# Mutations in a minibinder against a Pedobacter DUF4377 protein

The target is a DUF4377 domain-containing protein from Pedobacter.

Target sequence: MRYLPLVLLVLLSIGCKKNSENGKVVELFVDHYATADAQMIFNLPAKTPVDTYLEGFDERELGYTYKVSAEIYIPDVAPMDGPSRWYKFVKVLNKEIYSGNEPFNISLKSNRLFSTGLALRLDKQTFFYGSYVLRADNDLVKKQLEEVLALAPKFQSDPQYAAKVLIDATVVHDPNNRSNGYLVKAVKIQ

Starting binder sequence: MKESTKKRFQKKVNALKKDVVVVSKGNPELRESLDELIALVEKFIASGGDREIAQETVELMYAIHAKYPFNNDLGMILDALYDIVPQGQ

Computed backbone of the complex, before any changes:
């Protein structure tokens, strides 16, 4: 539930809600990583991003790709502040370790329903990215993460800056915490 | 809603009241709107998660946000209250 920032699009006003689809089981692709704003889940076979969220895939591990079956859920009464439909996890159909070694980017910004904030927290010397753990590859990267945290007052006082700034971490899956963490190789503030 | 949950949510609301004062400094219209919002959230908690109160509360959140869409500190308060209202049903 907290994965979906509830970027509450106007789905309630235009929803492609079909009661005949409620309860249908579909197959989804789950990518090897997730970001603060996206679960990285895709429709099959086209592999286009889903337009909603997947609920209940609690066994998901970073560093694996999945094919899952999920049930389309359309509540009897459309939520005022959320999508009019979403997916409920049913089961894993396929689980493969991600063997790629290429670094990938994750945004350290977090878009909430009413705010844009930093997706990075420091708690007792540990960097967190939502429920995931970030480990700095070296002291330079550690300082870069600390510089991102230092932007918190500016995010609060200057919403134009918060909206425009790009803050990306270049990461790999953390070999010491592969299922729940990233190793940060670089941070770029633009 | 269990009594322990009501106490936990009320504690969170109480902690946000100082942030309401700060974000609405010099803007009495915003302060009045936020005071109304807090009252609705407290009413929602006391009712044990009444759905009609939740809907009214979220509508007010959207109305406040629409008037001040670029005030990120305000948005953070609204997000914190939203975590209480939709999840406490």
């Amino acid at each position: 539930m907290r994965y979906l920032p509830l970027v509450l699009l106007v789905l309630l006003s235009i929803g492609c809600k079909k009661n005949s689809e409620n309860g249908k089981v579909v197959e989804l692709f789950v990518d090897h990583y997730a970001t603060a704003d996206a679960q990285m889940i895709f429709n099959l076979p086209a592999k286009t991003p889903v337009d909603t969220y997947l609920e209940g895939f609690d066994e998901r591990e970073l560093g694996y790709t999945y094919k899952v079956s999920a049930e389309i859920y359309i509540p009897d009464v459309a939520p005022m502040d959320g999508p009019s439909r979403w997916y409920k996890f049913v089961k894993v159909l396929n689980k493969e370790i991600y063997s790629g070694n290429e670094p990938f980017n994750i945004s350290l910004k977090s878009n909430r329903l009413f705010s844009t904030g930093l997706a990075l927290r420091l708690d007792k010397q540990t960097f967190f990215y939502g429920s995931y753990v970030l480990r700095a590859d070296n002291d330079l990267v550690k300082k870069q993460l600390e510089e991102v945290l230092a932007l918190a007052p500016k995010f609060q006082s200057d919403p134009q800056y918060a909206a425009k700034v790009l803050i990306d971490a270049t990461v790999v899956h953390d070999p010491n915490n592969r299922s729940n963490g990233y190793l940060v190789k670089a941070v770029k503030i633009q | 809603m269990k009594e322990s949950t009501k106490k936990r949510f009320q504690k969170k609301v109480n902690a946000l009241k100082k942030d309401v004062v700060v974000v609405s400094k010099g803007n009495p219209e915003l302060r009045e709107s936020l005071d109304e919002l807090i009252a609705l959230v407290e009413k929602f908690i006391a009712s044990g998660g009444d759905r009609e109160i939740a809907q009214e509360t979220v509508e007010l959140m959207y109305a406040i946000h629409a008037k001040y869409p670029f005030n990120n500190d305000l948005g953070m308060i609204l997000d914190a209250l939203y975590d209480i209202v939709p999840q406490g049903q």

Every structure and effect described here comes from computational modelling of the interface rather than from measurement.

## D79->A

The mutation D79->A, in binder helix 4, reduces predicted binding relative to the starting design. It trims an acidic side chain to a methyl group. Neither design is placed reliably on the target, so contacts cannot explain the difference.

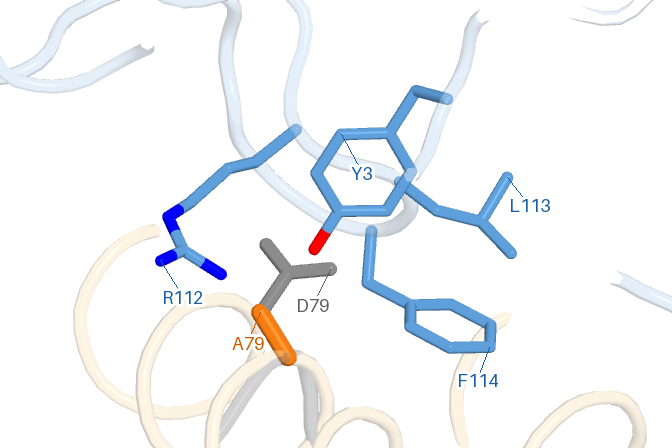
Binder mutation D79->A near target R112, L113 and F114, with the old binder overlaid on the new pose, the old side chain gray, the new one orange and target residues blue. Only one of the repeated predictions is pictured each time, with dashes for its possible hydrogen bonds; the description keeps to bonds found in a majority of the models.

## D79->Y

With D79->Y, predicted binding is essentially unchanged. An aromatic ring at this helix 4 position leaves the binding mode uncertain, and the starting design remains the running best.

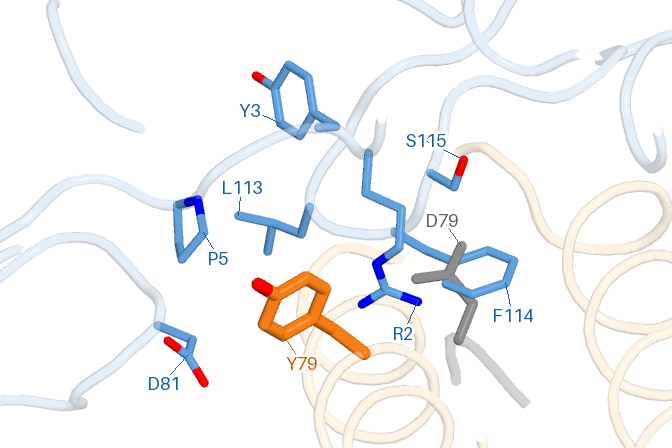
Binder mutation D79->Y with target Y3, D81, L113, F114 and S115.

## Y62->H + D73->G

Predicted binding is reduced in the double mutant Y62->H + D73->G. Binder helix 3 receives a smaller, more polar ring, while helix 4 trades a carboxylate for flexible glycine. The complex is still poorly defined, and neither mutation can be singled out as the cause.

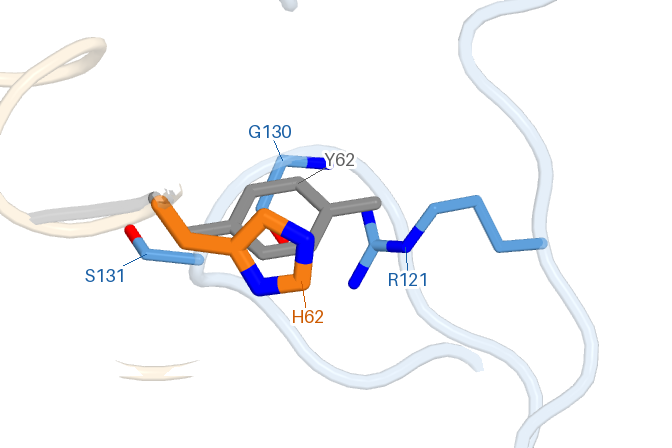
Binder mutation Y62->H near target R121, G130 and S131, with the old binder overlaid on the new pose.

## G75->V

G75->V, in binder helix 4, reduces predicted binding and is discarded. Valine adds branched, nonpolar bulk where there was no side chain, but without a dependable model of either complex the reason remains open.

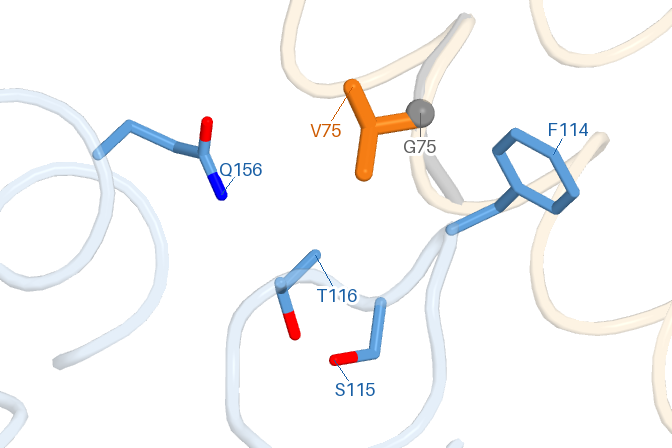
Binder mutation G75->V near target F114, S115, T116 and Q156, with the old binder superposed on the new pose.

## P86->I

P86->I improves predicted binding, and this mutant becomes the running best. The binder now has a well-defined position, with I86, near the end of helix 4, resting against target loop residues P79 and G82. Isoleucine offers a nonpolar surface suited to a proline ring and a glycine backbone. It also restores the amide hydrogen that proline lacks, which may steady the helix end.

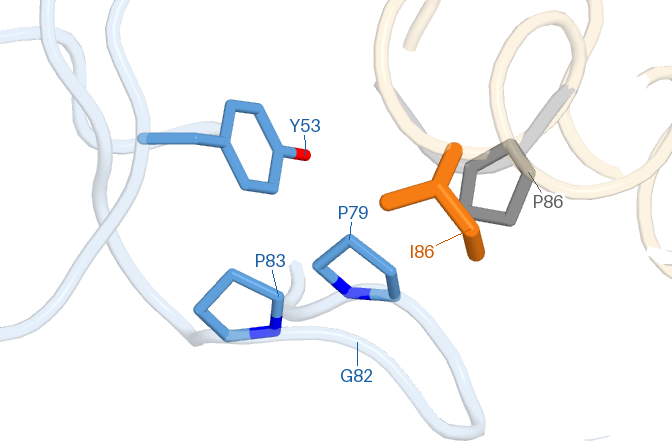
Binder mutation P86->I with target Y53, P79, G82 and P83, the old binder being overlaid on the new pose.

## N72->Q + D83->L

Together, N72->Q + D83->L in helix 4 reduce predicted binding. In the running best, binder N72 hydrogen-bonds to the backbone of target T116 and touches G117, while binder D83 forms a salt bridge with target R112. The mutant can no longer be placed with confidence. Glutamine may overreach the backbone site, and leucine cannot pair with a charge, but the two effects are not separated.

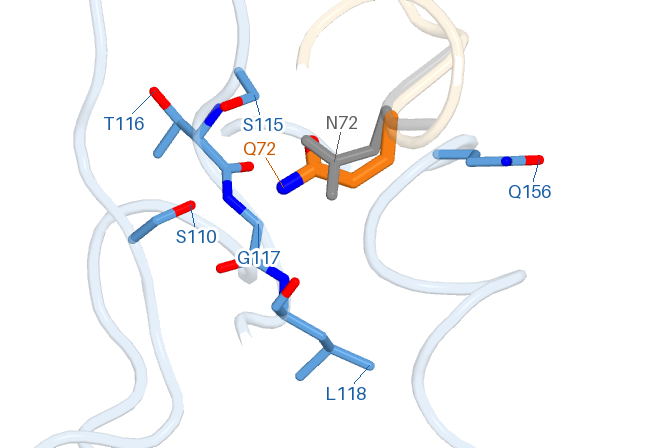
Binder mutation N72->Q near target T116, G117 and L118, with the mutant overlaid on the earlier pose.

## Q89->R

Predicted binding is reduced by Q89->R at the binder's C-terminus. Q89 lies against target P79 and uses its backbone to hydrogen-bond with target Y73, whereas the arginine mutant has no settled binding mode. Arginine could in principle keep a backbone bond, so its length or charge may be the difficulty.

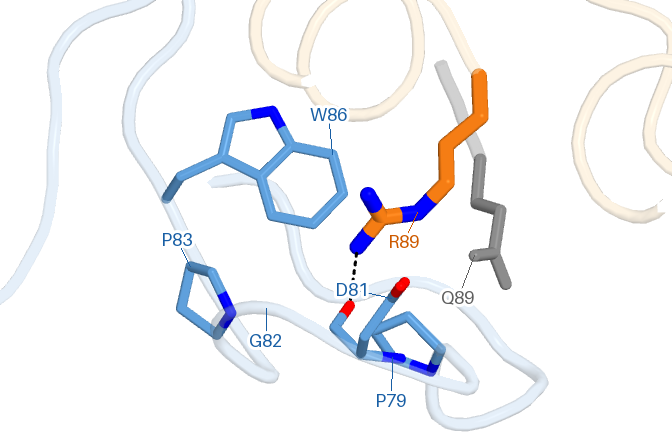
Binder mutation Q89->R beside target P79, D81, P83 and W86.

## H65->V

The helix 3 mutation H65->V improves predicted binding and joins I86 in the running best. Both histidine and valine contact target F114, but the compact, nonpolar valine is plausibly a better partner for that phenyl ring. Contacts around target D81 also change and may contribute: binder Y82 gains a hydrogen bond to it, while binder Y62 stops packing against it.

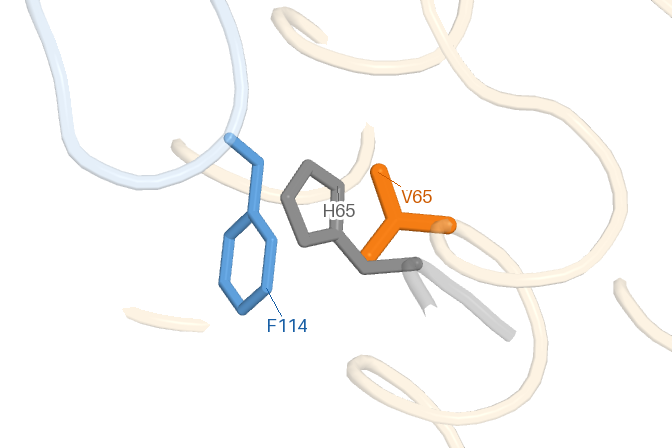
Binder mutation H65->V next to target F114.

## D79->L

D79->L sharply reduces predicted binding. In the running best, binder D79 lies against target R112 and F114 and hydrogen-bonds to the backbone of L113, F114 and S115, as well as to the S115 side chain. Leucine can make none of these bonds, and the mutant's placement becomes uncertain. Its branched shape may fit this loop too poorly to compensate.

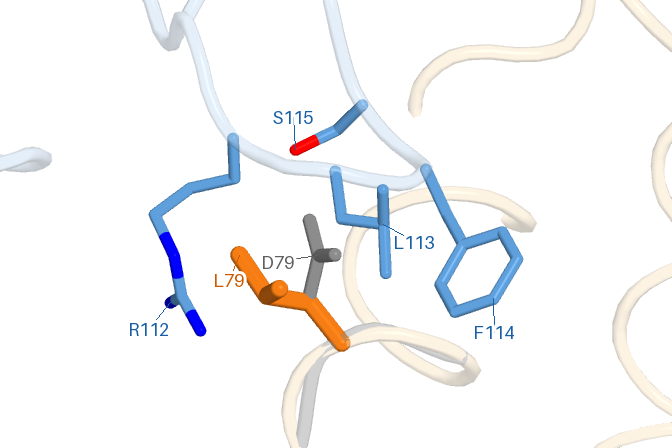
Binder mutation D79->L at target R112, L113, F114 and S115, with the mutant superposed on the earlier pose.

## Y62->F

Removing a hydroxyl from helix 3 through Y62->F reduces predicted binding. Binder Y62 contacts target F114, and phenylalanine keeps that contact while adding one with L113, so packing does not explain the loss. The hydroxyl may be useful near the acidic target D81, although this is only an inference.

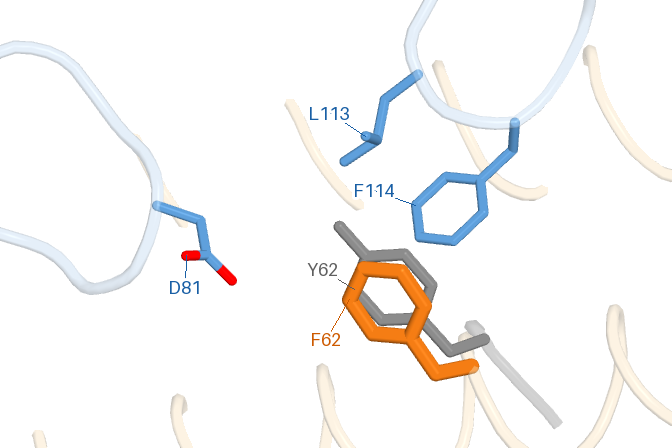
Binder mutation Y62->F with target D81, L113 and F114.

## Q87->F

Predicted binding is improved by Q87->F, which is carried forward. At the end of binder helix 4, glutamine touches target strand residues Y53 and E55. Phenylalanine keeps both and also reaches P83 and W86, a ring-rich patch well suited to an aromatic side chain. This broader packing appears to outweigh the loss of contacts between binder V58 and target M80 and between binder Y82 and target D81.

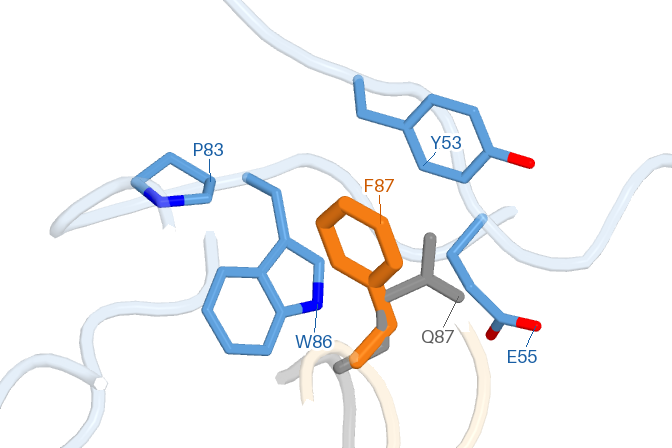
Binder mutation Q87->F among target Y53, E55, P83 and W86.

## D79->M + Y82->S

The helix 4 pair D79->M + Y82->S improves predicted binding, and both enter the running best. Binder M79 gives up the aspartate's hydrogen bonds but lies along target R112, F114 and S115. The smaller S82 retains the tyrosine's contact with target F114 and loses that with L113.

Elsewhere, binder Y62 gains contacts with target D81 and L113, and binder N72 gains a hydrogen bond to target T116 while losing one to the L118 backbone. Binder R8 stops packing against target D58, and the backbone of binder F70 loses its bond to target Q156. Flexible, unbranched methionine may follow the loop better than leucine does, or serine may make room for Y62. Neither mutation is tested alone, so the gain belongs to the pair.

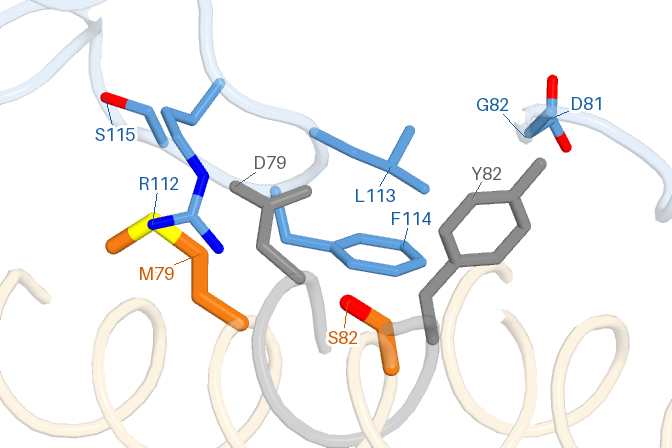
Binder mutations D79->M + Y82->S with target D81, R112, L113, F114 and S115.

## R51->M

R51->M leaves predicted binding about the same and is not retained. Either side chain at this helix 3 position touches target V77, suggesting that the contact uses the arginine's aliphatic stem and has little need for its charge.

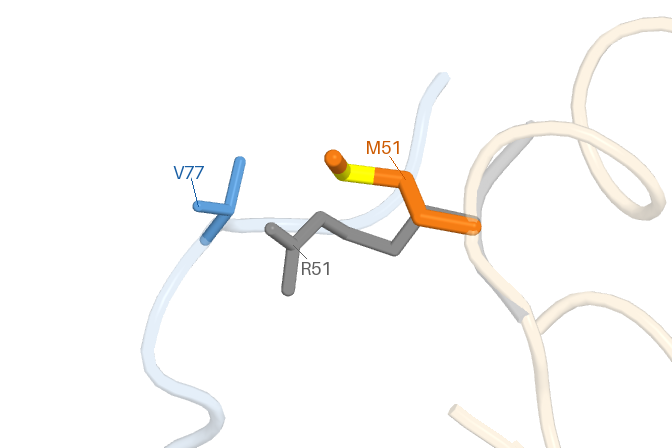
Binder mutation R51->M beside target V77.

## F87->Q

The reversion F87->Q greatly reduces predicted binding. Glutamine still meets target Y53 and E55 but no longer reaches P83 or W86, and binder R8 loses a salt bridge with target D58. Together with the earlier forward mutation, this supports the view that a ring at position 87 anchors the end of helix 4.

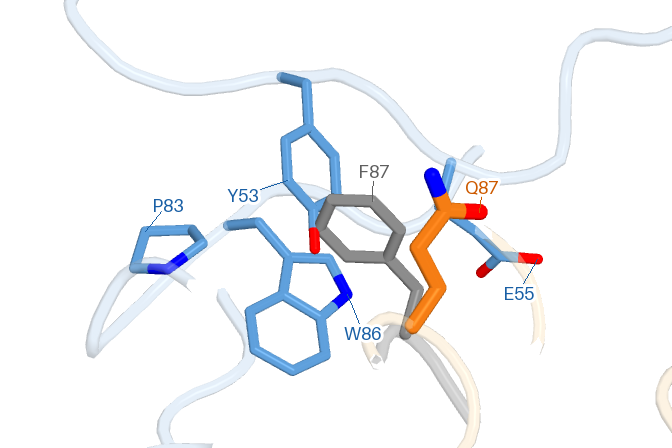
Binder mutation F87->Q among target Y53, E55, P83 and W86.

## K12->Y + N72->Y

With K12->Y + N72->Y, predicted binding is strongly reduced. In the running best, K12 in binder helix 1 forms a salt bridge with target D58, while binder N72 hydrogen-bonds to target T116 and sits against T116 and R121. The mutant has no reliable position on the target. The lost charge pair, a bulky ring at a compact polar site, or both could be responsible.

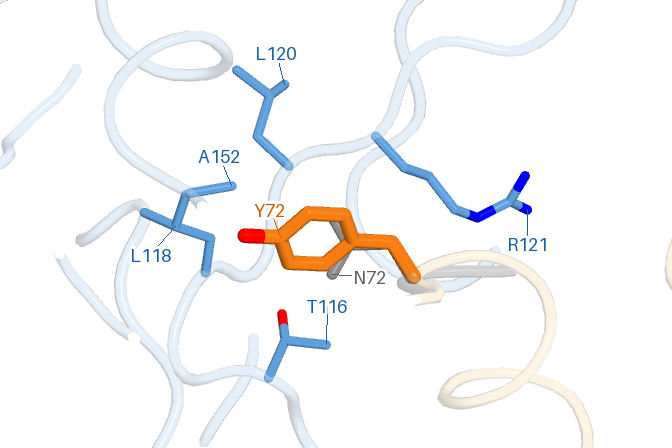
Binder mutation N72->Y near target T116, L118, L120 and R121, with the mutant overlaid on the earlier pose.

## F9->R

A large reduction in predicted binding follows F9->R in helix 1, and the running best stands. Binder F9 rests against target E55, and arginine replaces this packing with a salt bridge, but the binder shifts. Binder R8 and F87 gain contacts with target D58 and L113, respectively. Meanwhile binder K12 loses its salt bridge to target D58, and binder R51 and Y62 part from target V77 and L113. The new charge pair seems not to repay this wider disturbance.

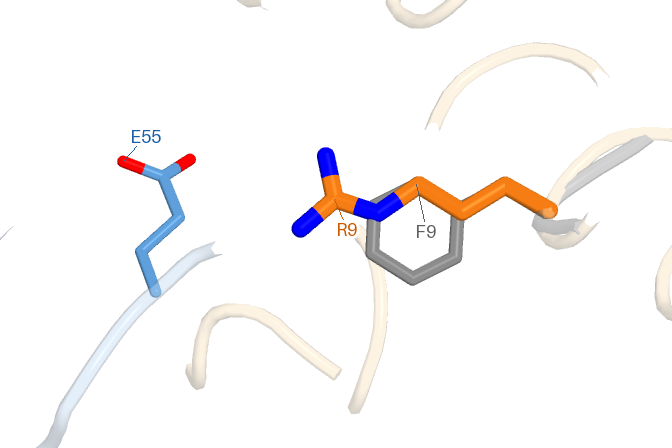
Binder mutation F9->R at target E55, with the old binder superposed on the new pose.

## The final design and what the target favors

The best design overall carries H65->V + D79->M + Y82->S + P86->I + Q87->F. Its predicted binding is greatly improved over the start, and its interface is modelled with confidence.

Final binder sequence: MKESTKKRFQKKVNALKKDVVVVSKGNPELRESLDELIALVEKFIASGGDREIAQETVELMYAIVAKYPFNNDLGMILMALSDIVIFGQ

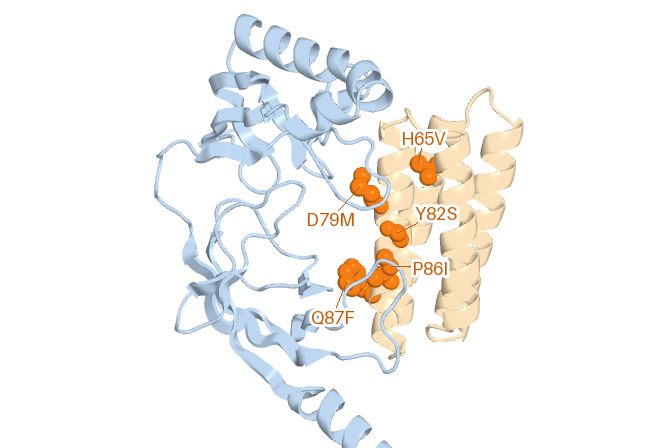
The whole final complex, with the target pale blue, the binder pale orange and side chains that differ from the start as orange spheres.

The predictions favor nonpolar packing in two regions. At the end of binder helix 4, an aromatic residue at 87 spans target Y53, E55, P83 and W86, and an aliphatic residue at 86 meets target P79 and G82. Binder helices 3 and 4 also surround target F114 with M61, Y62, V65, L78, M79 and S82. Here valine is preferred to histidine at 65, and methionine at 79 is favored in combination with serine at 82. Tyrosine is preferred to phenylalanine at 62, where it hydrogen-bonds to target D81 in the final model.

Complementary polar residues border these regions. Binder R8 pairs with target E55 and D58, and binder K12 with D58. The acidic binder residues D73 and D83 pair with target R121 and R112, respectively, and the short amide of binder N72 bonds to target T116. Support for keeping these comes from modelled contacts and double mutants, so their individual weight is uncertain.

The predictions disfavor glutamine at binder position 87, leucine alone at 79, and arginine at 9 or 89. They reward a side chain that fits its own patch while preserving the overall binding arrangement, and an added contact or salt bridge is not enough by itself.